# Side-chain changes in a minibinder for a STAS/SEC14 domain protein

The target is a STAS/SEC14 domain-containing protein from a Bacteroidales bacterium.

Target sequence: METIFENDVAKLTYEEELKVLTITWTNKKMTFEEYQMPFKLALEFMTKKPVINYISDIRNQGIVSPDYRKWLQETALPEAAKAGLKRVVGVASVNVFKQYYINNVFQSAKKFGIPFKMFNNIEDAKKWFREFEK

Starting binder sequence: SKEEVRRNKKEITRLQFDNLELTEELDEDETTALSDKARAVLKDPSLSLAEKVRRLRKLRDDARVVVAAKRRERGLPPPN

Folding the sequences together gives this model.
């Protein structure tokens, strides 16, 4: 596991075995630039290493502004799709409101042919990614 | 009507996000209880969309009372 970036808002890690980038969000309120930074670094990293799987770990994250979510949906996600992203996972608590929220954020991935699935832990997310290795 | 259905669906979404914000100030047991009640409402096929709205709103209002009490203990204004 390689840590690409970490601050008080987010941690971006890469695992080569599954070609997965993970952003782990904290509970800190963030600016738009702070929200964008791990995604921009992830996109830059995708030019250097094979990445086909993404995990958004929002177990600690609060709601961000609609403008932040819109930028993700309209800019970052399409760019990741062009760069070869194949699957997106949201890791959220069993809290029905959090699950509804992350589903709302990532349903747009479907229009790029990228399935989205929710889990409440990292290991089940990785198990799902392994199903595509055969 | 189609307009009424669209309005109720938008309201359900708004109430879901309102409740999510409130859970950020609730402890784990309180959050689980609220989530379980909301899930039961959302999955109940016997409830109309309008009835789901009313029940989710009541859950939100009840959670706001709990959050207001917690904020009062900290000297903070109640939630809007």
């Amino acid at each position: 596991m390689e840590t690409i970036f970490e601050n008080d808002v987010a941690k971006l890690t890469y695992e080569e075995e599954l070609k997965v980038l993970t952003i782990t969000w904290t509970n800190k309120k963030m600016t738009f630039e702070e929200y964008q930074m791990p995604f921009k670094l992830a996109l830059e990293f995708m030019t250097k290493k094979p990445v086909i799987n993404y995990i958004s770990d929002i177990r600690n994250q609060g709601i961000v502004s609609p403008d932040y979510r819109k930028w993700l949906q309209e800019t970052a996600l399409p760019e990741a799709a062009k760069a070869g992203l194949k699957r997106v996972v949201g890791v959220a608590s069993v809290n029905v409101f959090k699950q509804y929220y992350i589903n709302n954020v990532f349903q747009s991935a479907k229009k790029f042919g990228i399935p989205f699935k929710m889990f409440n832990n990292i290991e089940d997310a990785k198990k799902w990614f392994r199903e595509f290795e055969k | 009507s189609k307009e009424e259905v669209r309005r109720n669906k938008k309201e359900i979404t708004r109430l879901q996000f309102d409740n999510l914000e409130l859970t950020e100030e609730l402890d784990e047991d309180e959050t689980t209880a609220l989530s379980d009640k909301a899930r039961a409402v959302l999955k109940d096929p016997s409830l109309s969309l309008a009835e789901k709205v009313r029940r989710l709103r009541k859950l939100r209002d009840d959670a706001r009372v709990v959050v207001a009490a917690k904020r009062r203990e900290r000297g903070l204004p109640p939630p809007n």

All structures and binding outcomes described here are computed, not measured.

## Step 1: Ser35Asp

Ser35, in the binder's second helix, hydrogen-bonds to the backbone of the target's Val96. With Ser35Asp installed, the binder is predicted to be inferior to the starting design, which is retained. The variant has no reliable placement on the target. A plausible cause is that aspartate, normally charged, cannot donate a hydrogen bond as serine does.

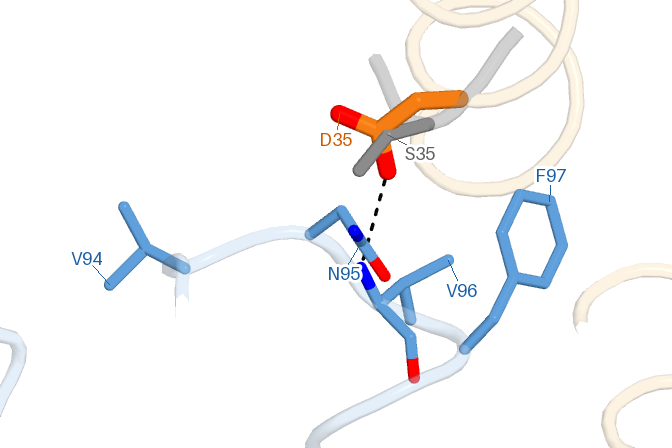
Ser35Asp near target residues Val94 to Phe97, with the old side chain gray, the new one orange and the target's residues blue. Only one of the repeated predictions is pictured each time, with dashes for its possible hydrogen bonds; only those that persist from model to model count as bonds in the text.

## Step 2: Asn19Thr

Asn19, in the binder's first helix, lies against the target's Phe97. The binder bearing Asn19Thr is predicted to stick better than the starting design, and the change is kept. Threonine touches the same ring, so the contacts offer no clear explanation.

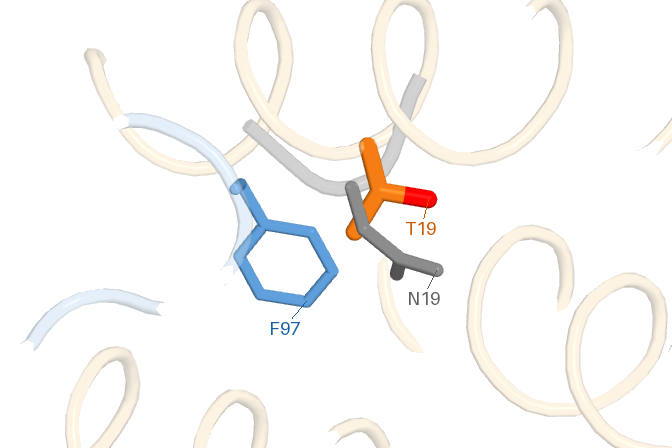
Asn19Thr beside the target's Phe97.

## Step 3: Thr23Gln

One turn along, Thr23 also rests on the target's Phe97. With Thr23Gln, the modelled association deteriorates sharply, and the change is dropped. Glutamine keeps that contact and hydrogen-bonds to the target's Asn95, but the binder's Arg39 loses its packing against Val96. The longer side chain may disturb the fit nearby.

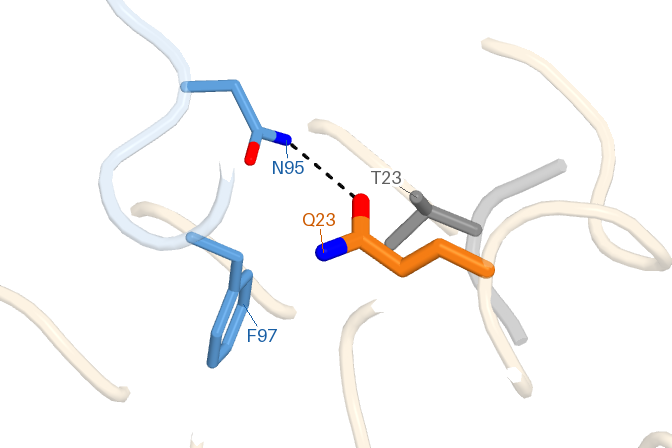
Thr23Gln with the target's Asn95 and Phe97.

## Step 4: Ala38Arg

Ala38 meets the target's Phe97 from the second helix. Ala38Arg likely makes the binder far looser, by prediction, than the best design so far, so alanine stays. No dependable bound structure emerges. A long, charged side chain probably cannot fit where a methyl group meets the ring.

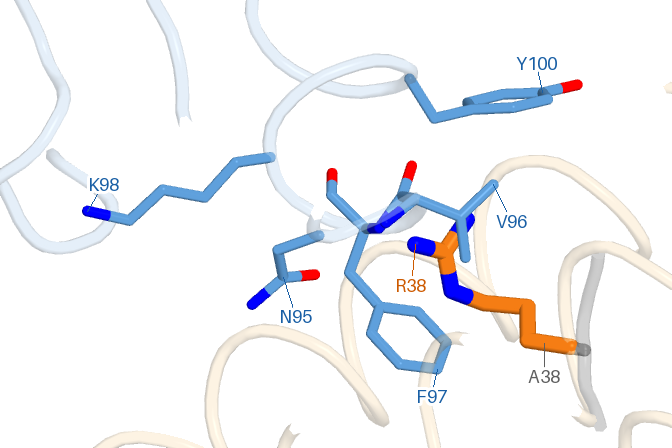
Ala38Arg laid onto the earlier design's pose, near the target's Asn95, Val96, Phe97, Lys98 and Tyr100.

## Step 5: Gln16Met

Gln16, in the first helix, contacts the target's Phe97 and Tyr100. With Gln16Met installed, the binder is expected to prove superior, and methionine joins Thr19 in the best design so far. It touches both rings and reaches the target's Val96, while the binder's Phe17 regains contact with Tyr100. A flexible, nonpolar chain probably suits this hydrophobic patch better than an amide.

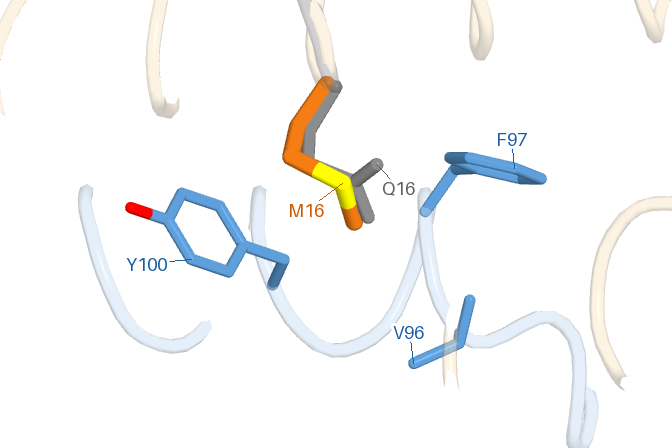
Gln16Met among the target's Val96, Phe97 and Tyr100.

## Step 6: Glu24Thr

Glu24, in the first helix, hydrogen-bonds to the backbone of the target's Ile63. The binder bearing Glu24Thr is predicted to stick about as well as the best design so far, which stands. Threonine makes no lasting contact, while the binder's Ile12 picks up Tyr100 on the target. The lost bond may be worth little, or the new packing may offset it.

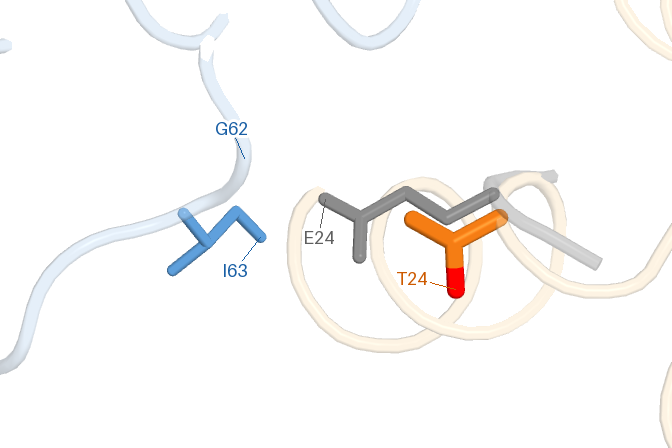
Glu24Thr near the target's Gly62 and Ile63.

## Step 7: Glu21Tyr/Thr23Gln/Arg39Thr

Glu21 touches the target's Ile63, and Thr23 its Phe97. Arg39, in the second helix, hydrogen-bonds to the backbone of Val94 and lies against Val96. With Glu21Tyr/Thr23Gln/Arg39Thr, the computed association deteriorates, and none is kept.

Tyr21 retains Ile63 and Gln23 again bonds to Asn95, but Thr39 gives up the backbone bond and only grazes Val96. The binder's Phe17 also loses Ile63 and Tyr100. Shortening Arg39 may contribute, although Thr23Gln is unfavorable even alone.

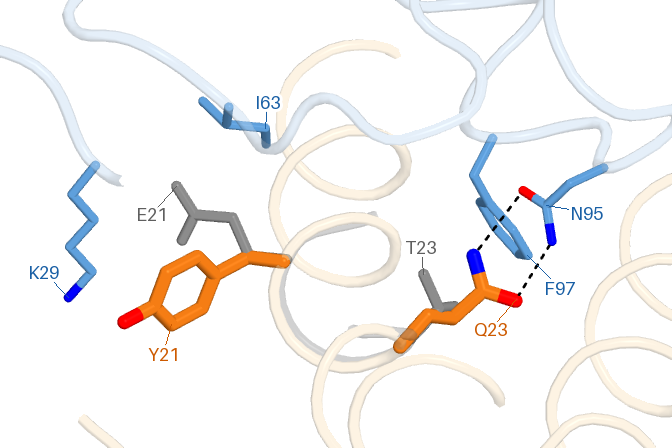
Thr23Gln and Glu21Tyr with the target's Lys29, Ile63, Asn95 and Phe97.

## Step 8: Thr13Trp

Thr13, in the first helix, both touches and hydrogen-bonds to the target's Tyr100. Thr13Trp likely makes a much looser binder in the prediction, and it is discarded. Tryptophan spreads over Tyr100, Tyr101 and Asn104, but the hydrogen bond disappears and the binder's Phe17 loses Arg69, Tyr100 and Asn104. The large indole seems to take over surface that its neighbor already uses well.

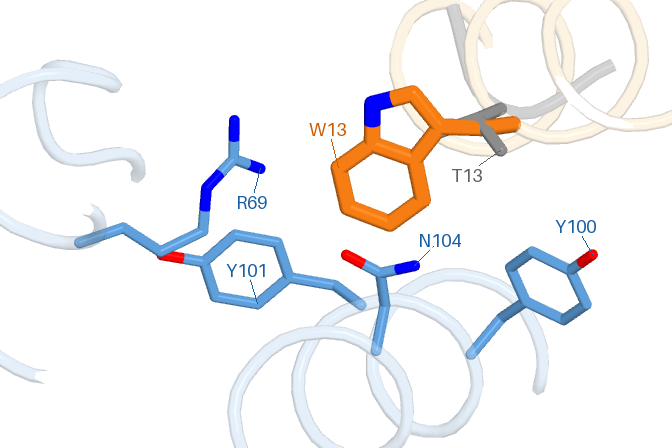
Thr13Trp with the target's Arg69, Tyr100, Tyr101 and Asn104.

## Step 9: Met16Ile/Leu34Met/Arg39Ser

Met16 covers the target's Val96, Phe97 and Tyr100, Leu34 meets Phe97 from the second helix, and Arg39 holds Val94 and Val96. With Met16Ile/Leu34Met/Arg39Ser installed, the binder is predicted to be inferior, and the set is rejected.

Met34 still touches Phe97, but Ile16 misses Val96, and Ser39 scarcely reaches it and makes no bond to Val94. The binder's Phe17 loses Tyr100 too. Poorer coverage of Val96 is a possible cause, though no single change can be blamed.

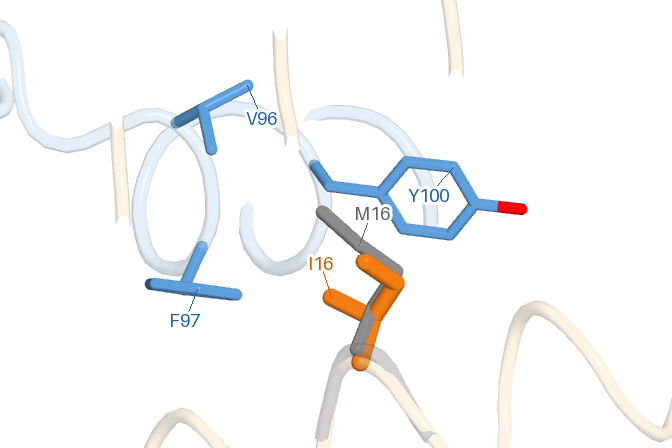
Met16Ile beside the target's Val96, Phe97 and Tyr100.

## Step 10: Leu34Phe

Leu34 leans on the target's Phe97. The binder bearing Leu34Phe is expected to stick about as well as the best design so far, so leucine remains. Phenylalanine meets the same ring, suggesting that hydrophobic contact suffices here and aromatic character adds little.

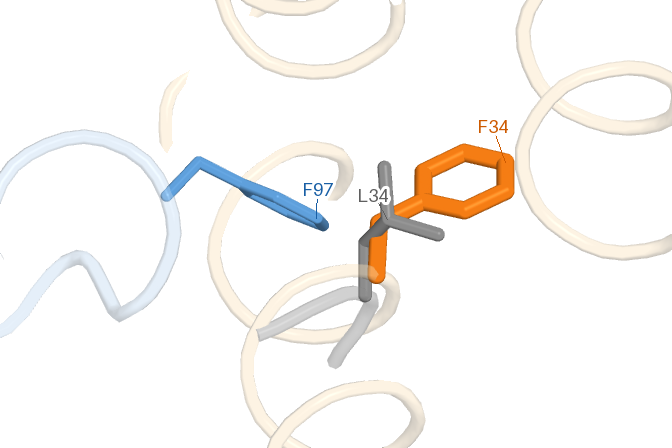
Leu34Phe beside the target's Phe97.

## Step 11: Arg6Lys/Thr19Phe/Pro77Glu

Arg6, in the first helix, and Pro77, in a loop, have no persistent target contacts, while Thr19 touches the target's Phe97. With Arg6Lys/Thr19Phe/Pro77Glu, the predicted association weakens, and the changes are set aside.

Lys6 and Glu77 make no steady contact either, and Phe19 stays on Phe97. However, the binder's Thr13 loses Tyr100, hydrogen bond included, and Met16 loses Val96. The bulkier residue at 19 may shift the helix, but it is not tested alone.

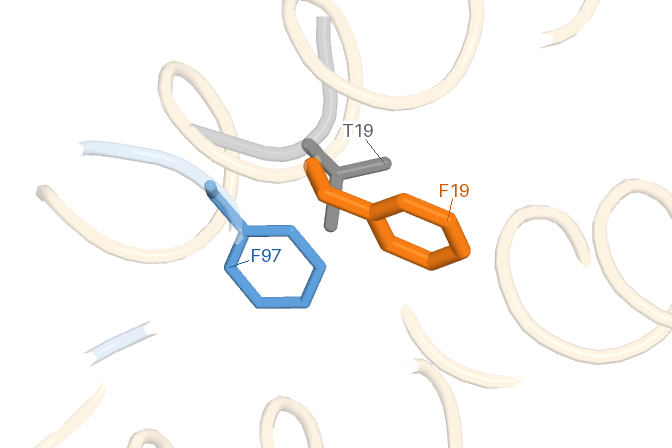
Thr19Phe beside the target's Phe97.

## Step 12: Leu20Pro

Leu20, in the first helix, nestles against the target's Phe97, Lys98 and Tyr101. Leu20Pro is predicted to make the binder far looser and is not kept. Proline touches Ile63 and Phe97 but misses Lys98 and Tyr101, and the binder's Glu21 leaves Ile63. Proline has less reach than leucine and, lacking a backbone NH, probably distorts the helix.

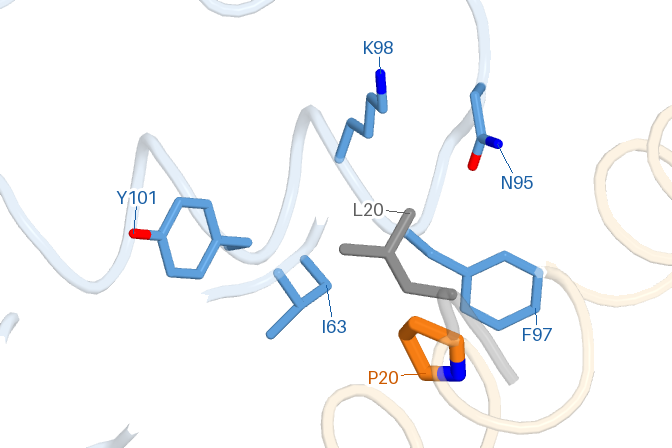
Leu20Pro with the target's Ile63, Asn95, Phe97, Lys98 and Tyr101.

## Step 13: Leu20Lys

The same leucine, set among the target's Phe97, Lys98 and Tyr101, now becomes lysine. With Leu20Lys installed, the binder is expected to prove inferior, so leucine stays. Lysine keeps those contacts and hydrogen-bonds to the backbone of the target's Gly62. The binder's Glu24 gains a salt bridge with Lys98, while Phe17 loses Ile63. The new polar contacts apparently fail to repay the cost of placing a charge in a largely nonpolar site.

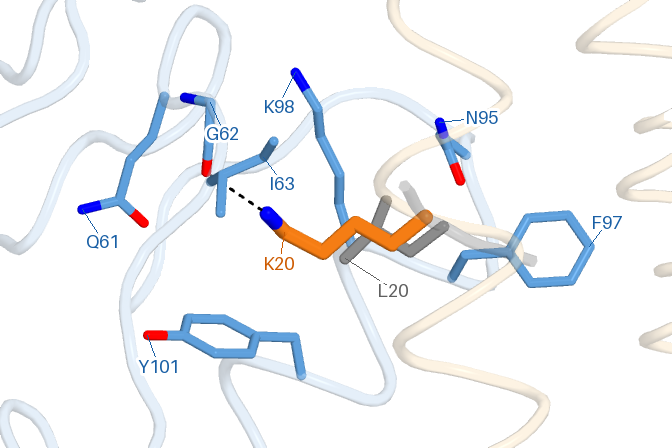
Leu20Lys with the target's Gln61, Gly62, Ile63, Asn95, Phe97, Lys98 and Tyr101.

## Step 14: Ala38Met

Ala38 presents its methyl group to the target's Phe97. The binder bearing Ala38Met is predicted to stick worse than the best design so far and is passed over. Methionine still meets Phe97, but the binder's Thr13 loses its hydrogen bond to Tyr100, and Phe17 slips off that ring. Together with the arginine result, this suggests that space is limited even for an uncharged side chain.

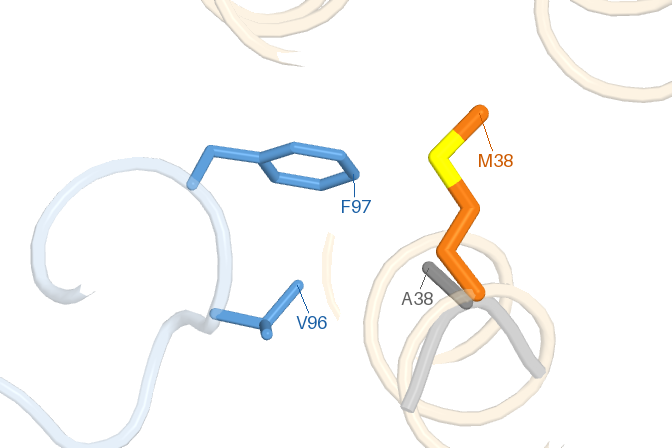
Ala38Met near the target's Val96 and Phe97.

## Step 15: Glu25Gln/Ala38Gly/Leu42Tyr

Glu25, in the first helix, has no stable target contact. In the second helix, Ala38 touches the target's Phe97 and Leu42 only brushes Val96. With Glu25Gln/Ala38Gly/Leu42Tyr, the modelled association improves, and all three changes are carried forward.

Gln25 makes no steady contact, Gly38 just skims Val96 and Phe97, and Tyr42 packs against the target's Tyr100. The new aromatic contact is a plausible source of the gain, perhaps with glycine making room, but the contributions cannot be separated.

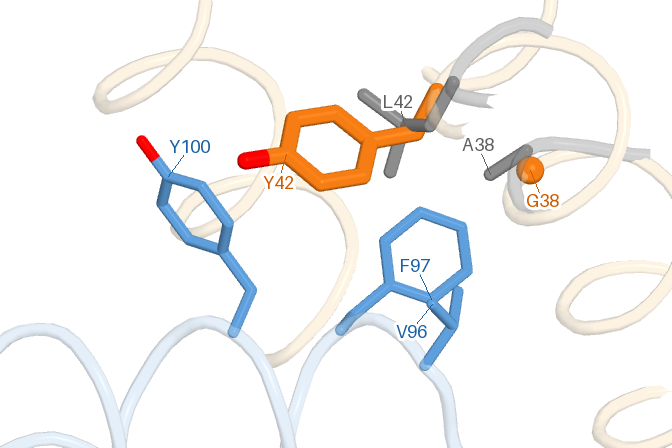
Ala38Gly and Leu42Tyr with the target's Val96, Phe97 and Tyr100.

## Step 16: Met16Lys/Thr19Asn/Glu21Asn

Met16 spans the target's Val96, Phe97 and Tyr100, Thr19 adjoins Phe97, and Glu21 touches Ile63. Met16Lys/Thr19Asn/Glu21Asn likely makes the binder far looser in the model, and none is adopted. The variant finds no trustworthy binding position. Lysine's charge on the hydrophobic patch is the natural suspect, though this step does not isolate it.

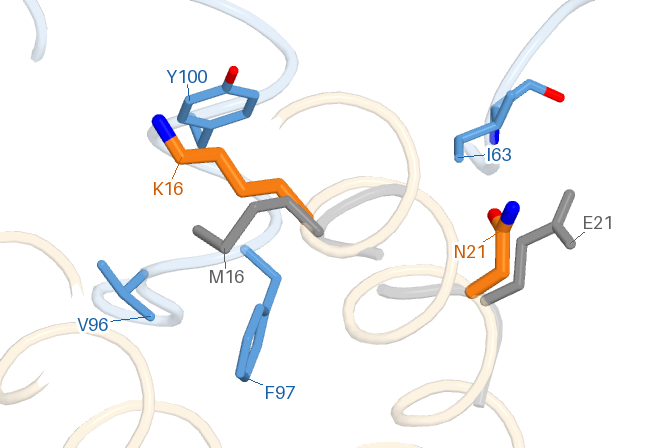
Met16Lys and Glu21Asn laid onto the earlier design's pose, near the target's Ile63, Val96, Phe97 and Tyr100.

## Step 17: Phe17Met/Leu20Ile/Glu21Val

Phe17, in the first helix, contacts the target's Ile63, Arg69, Tyr100, Tyr101 and Asn104. Leu20 touches Ile63, Phe97, Lys98 and Tyr101, and Glu21 touches Ile63. With Phe17Met/Leu20Ile/Glu21Val installed, the binder is predicted to be greatly inferior, and the set is dropped.

Ile20 and Val21 keep their predecessors' partners, but Met17 misses Tyr100 and Asn104. Elsewhere in the binder, Met16 loses Val96 and Thr23 loses Phe97. Removing the broad ring may be responsible, as may adding two β-branched residues to the helix.

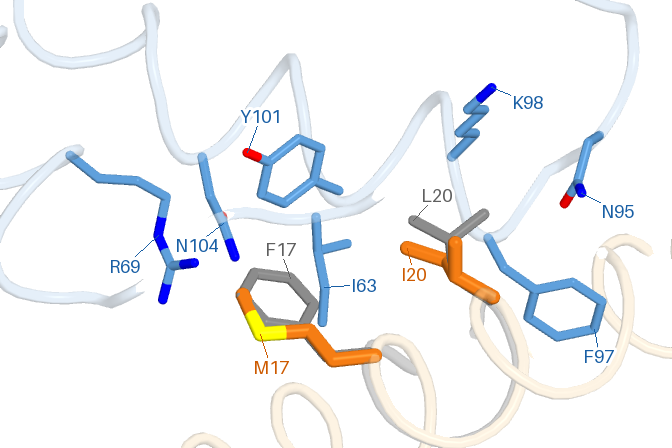
Leu20Ile and Phe17Met with the target's Ile63, Arg69, Asn95, Phe97, Lys98, Tyr101 and Asn104.

## Step 18: Thr19Asn

Thr19 sits against the target's Phe97, and this change restores the starting residue. The binder bearing Thr19Asn is expected to stick about as well as the best design so far, so threonine is retained. Asparagine touches the same ring. Threonine's earlier advantage may therefore depend on its surroundings, and the loss in step 16 more likely involves the other changes.

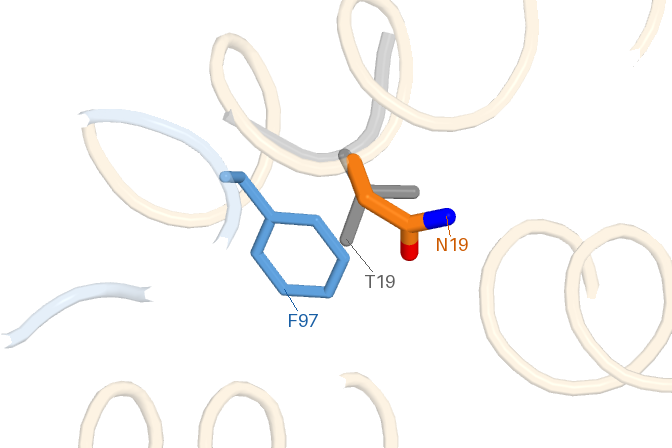
Thr19Asn beside the target's Phe97.

## The resulting design

The best design overall carries Gln16Met/Asn19Thr/Glu25Gln/Ala38Gly/Leu42Tyr. It is predicted to bind far better than the starting design, with a confidently modelled interface.

Final binder sequence: SKEEVRRNKKEITRLMFDTLELTEQLDEDETTALSDKGRAVYKDPSLSLAEKVRRLRKLRDDARVVVAAKRRERGLPPPN

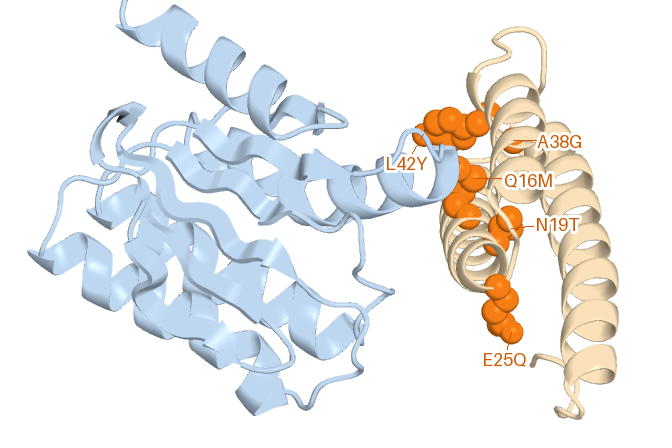
The whole final complex, with the target pale blue, the binder pale orange and the side chains that differ from the start as orange spheres.

## What this target wants from a binder

The predictions favor close, largely nonpolar packing around the target's helical Val96, Phe97, Tyr100 and Tyr101, extending to Ile63 in a loop. On the binder's first helix, this means flexible, hydrophobic methionine at 16, an aromatic ring at 17 and leucine at 20. Compact threonines at 13 and 23 hydrogen-bond to the target's Tyr100 and Asn95, while position 19 accepts threonine or asparagine.

On the second helix, the favored pattern is leucine or phenylalanine at 34, a very small residue at 38 and tyrosine at 42, although Gly38 and Tyr42 are supported only in combination. Ser35 and Arg39 hydrogen-bond to the target's backbone around Val94 and Val96 and appear worth preserving.

The predictions disfavor bulk at 13 and 38, glutamine at 23, aspartate at 35, proline or lysine at 20, and probably charge at 16. Here a new hydrogen bond or a larger contact surface does not ensure better predicted binding, especially when it costs neighboring residues their hold on the target.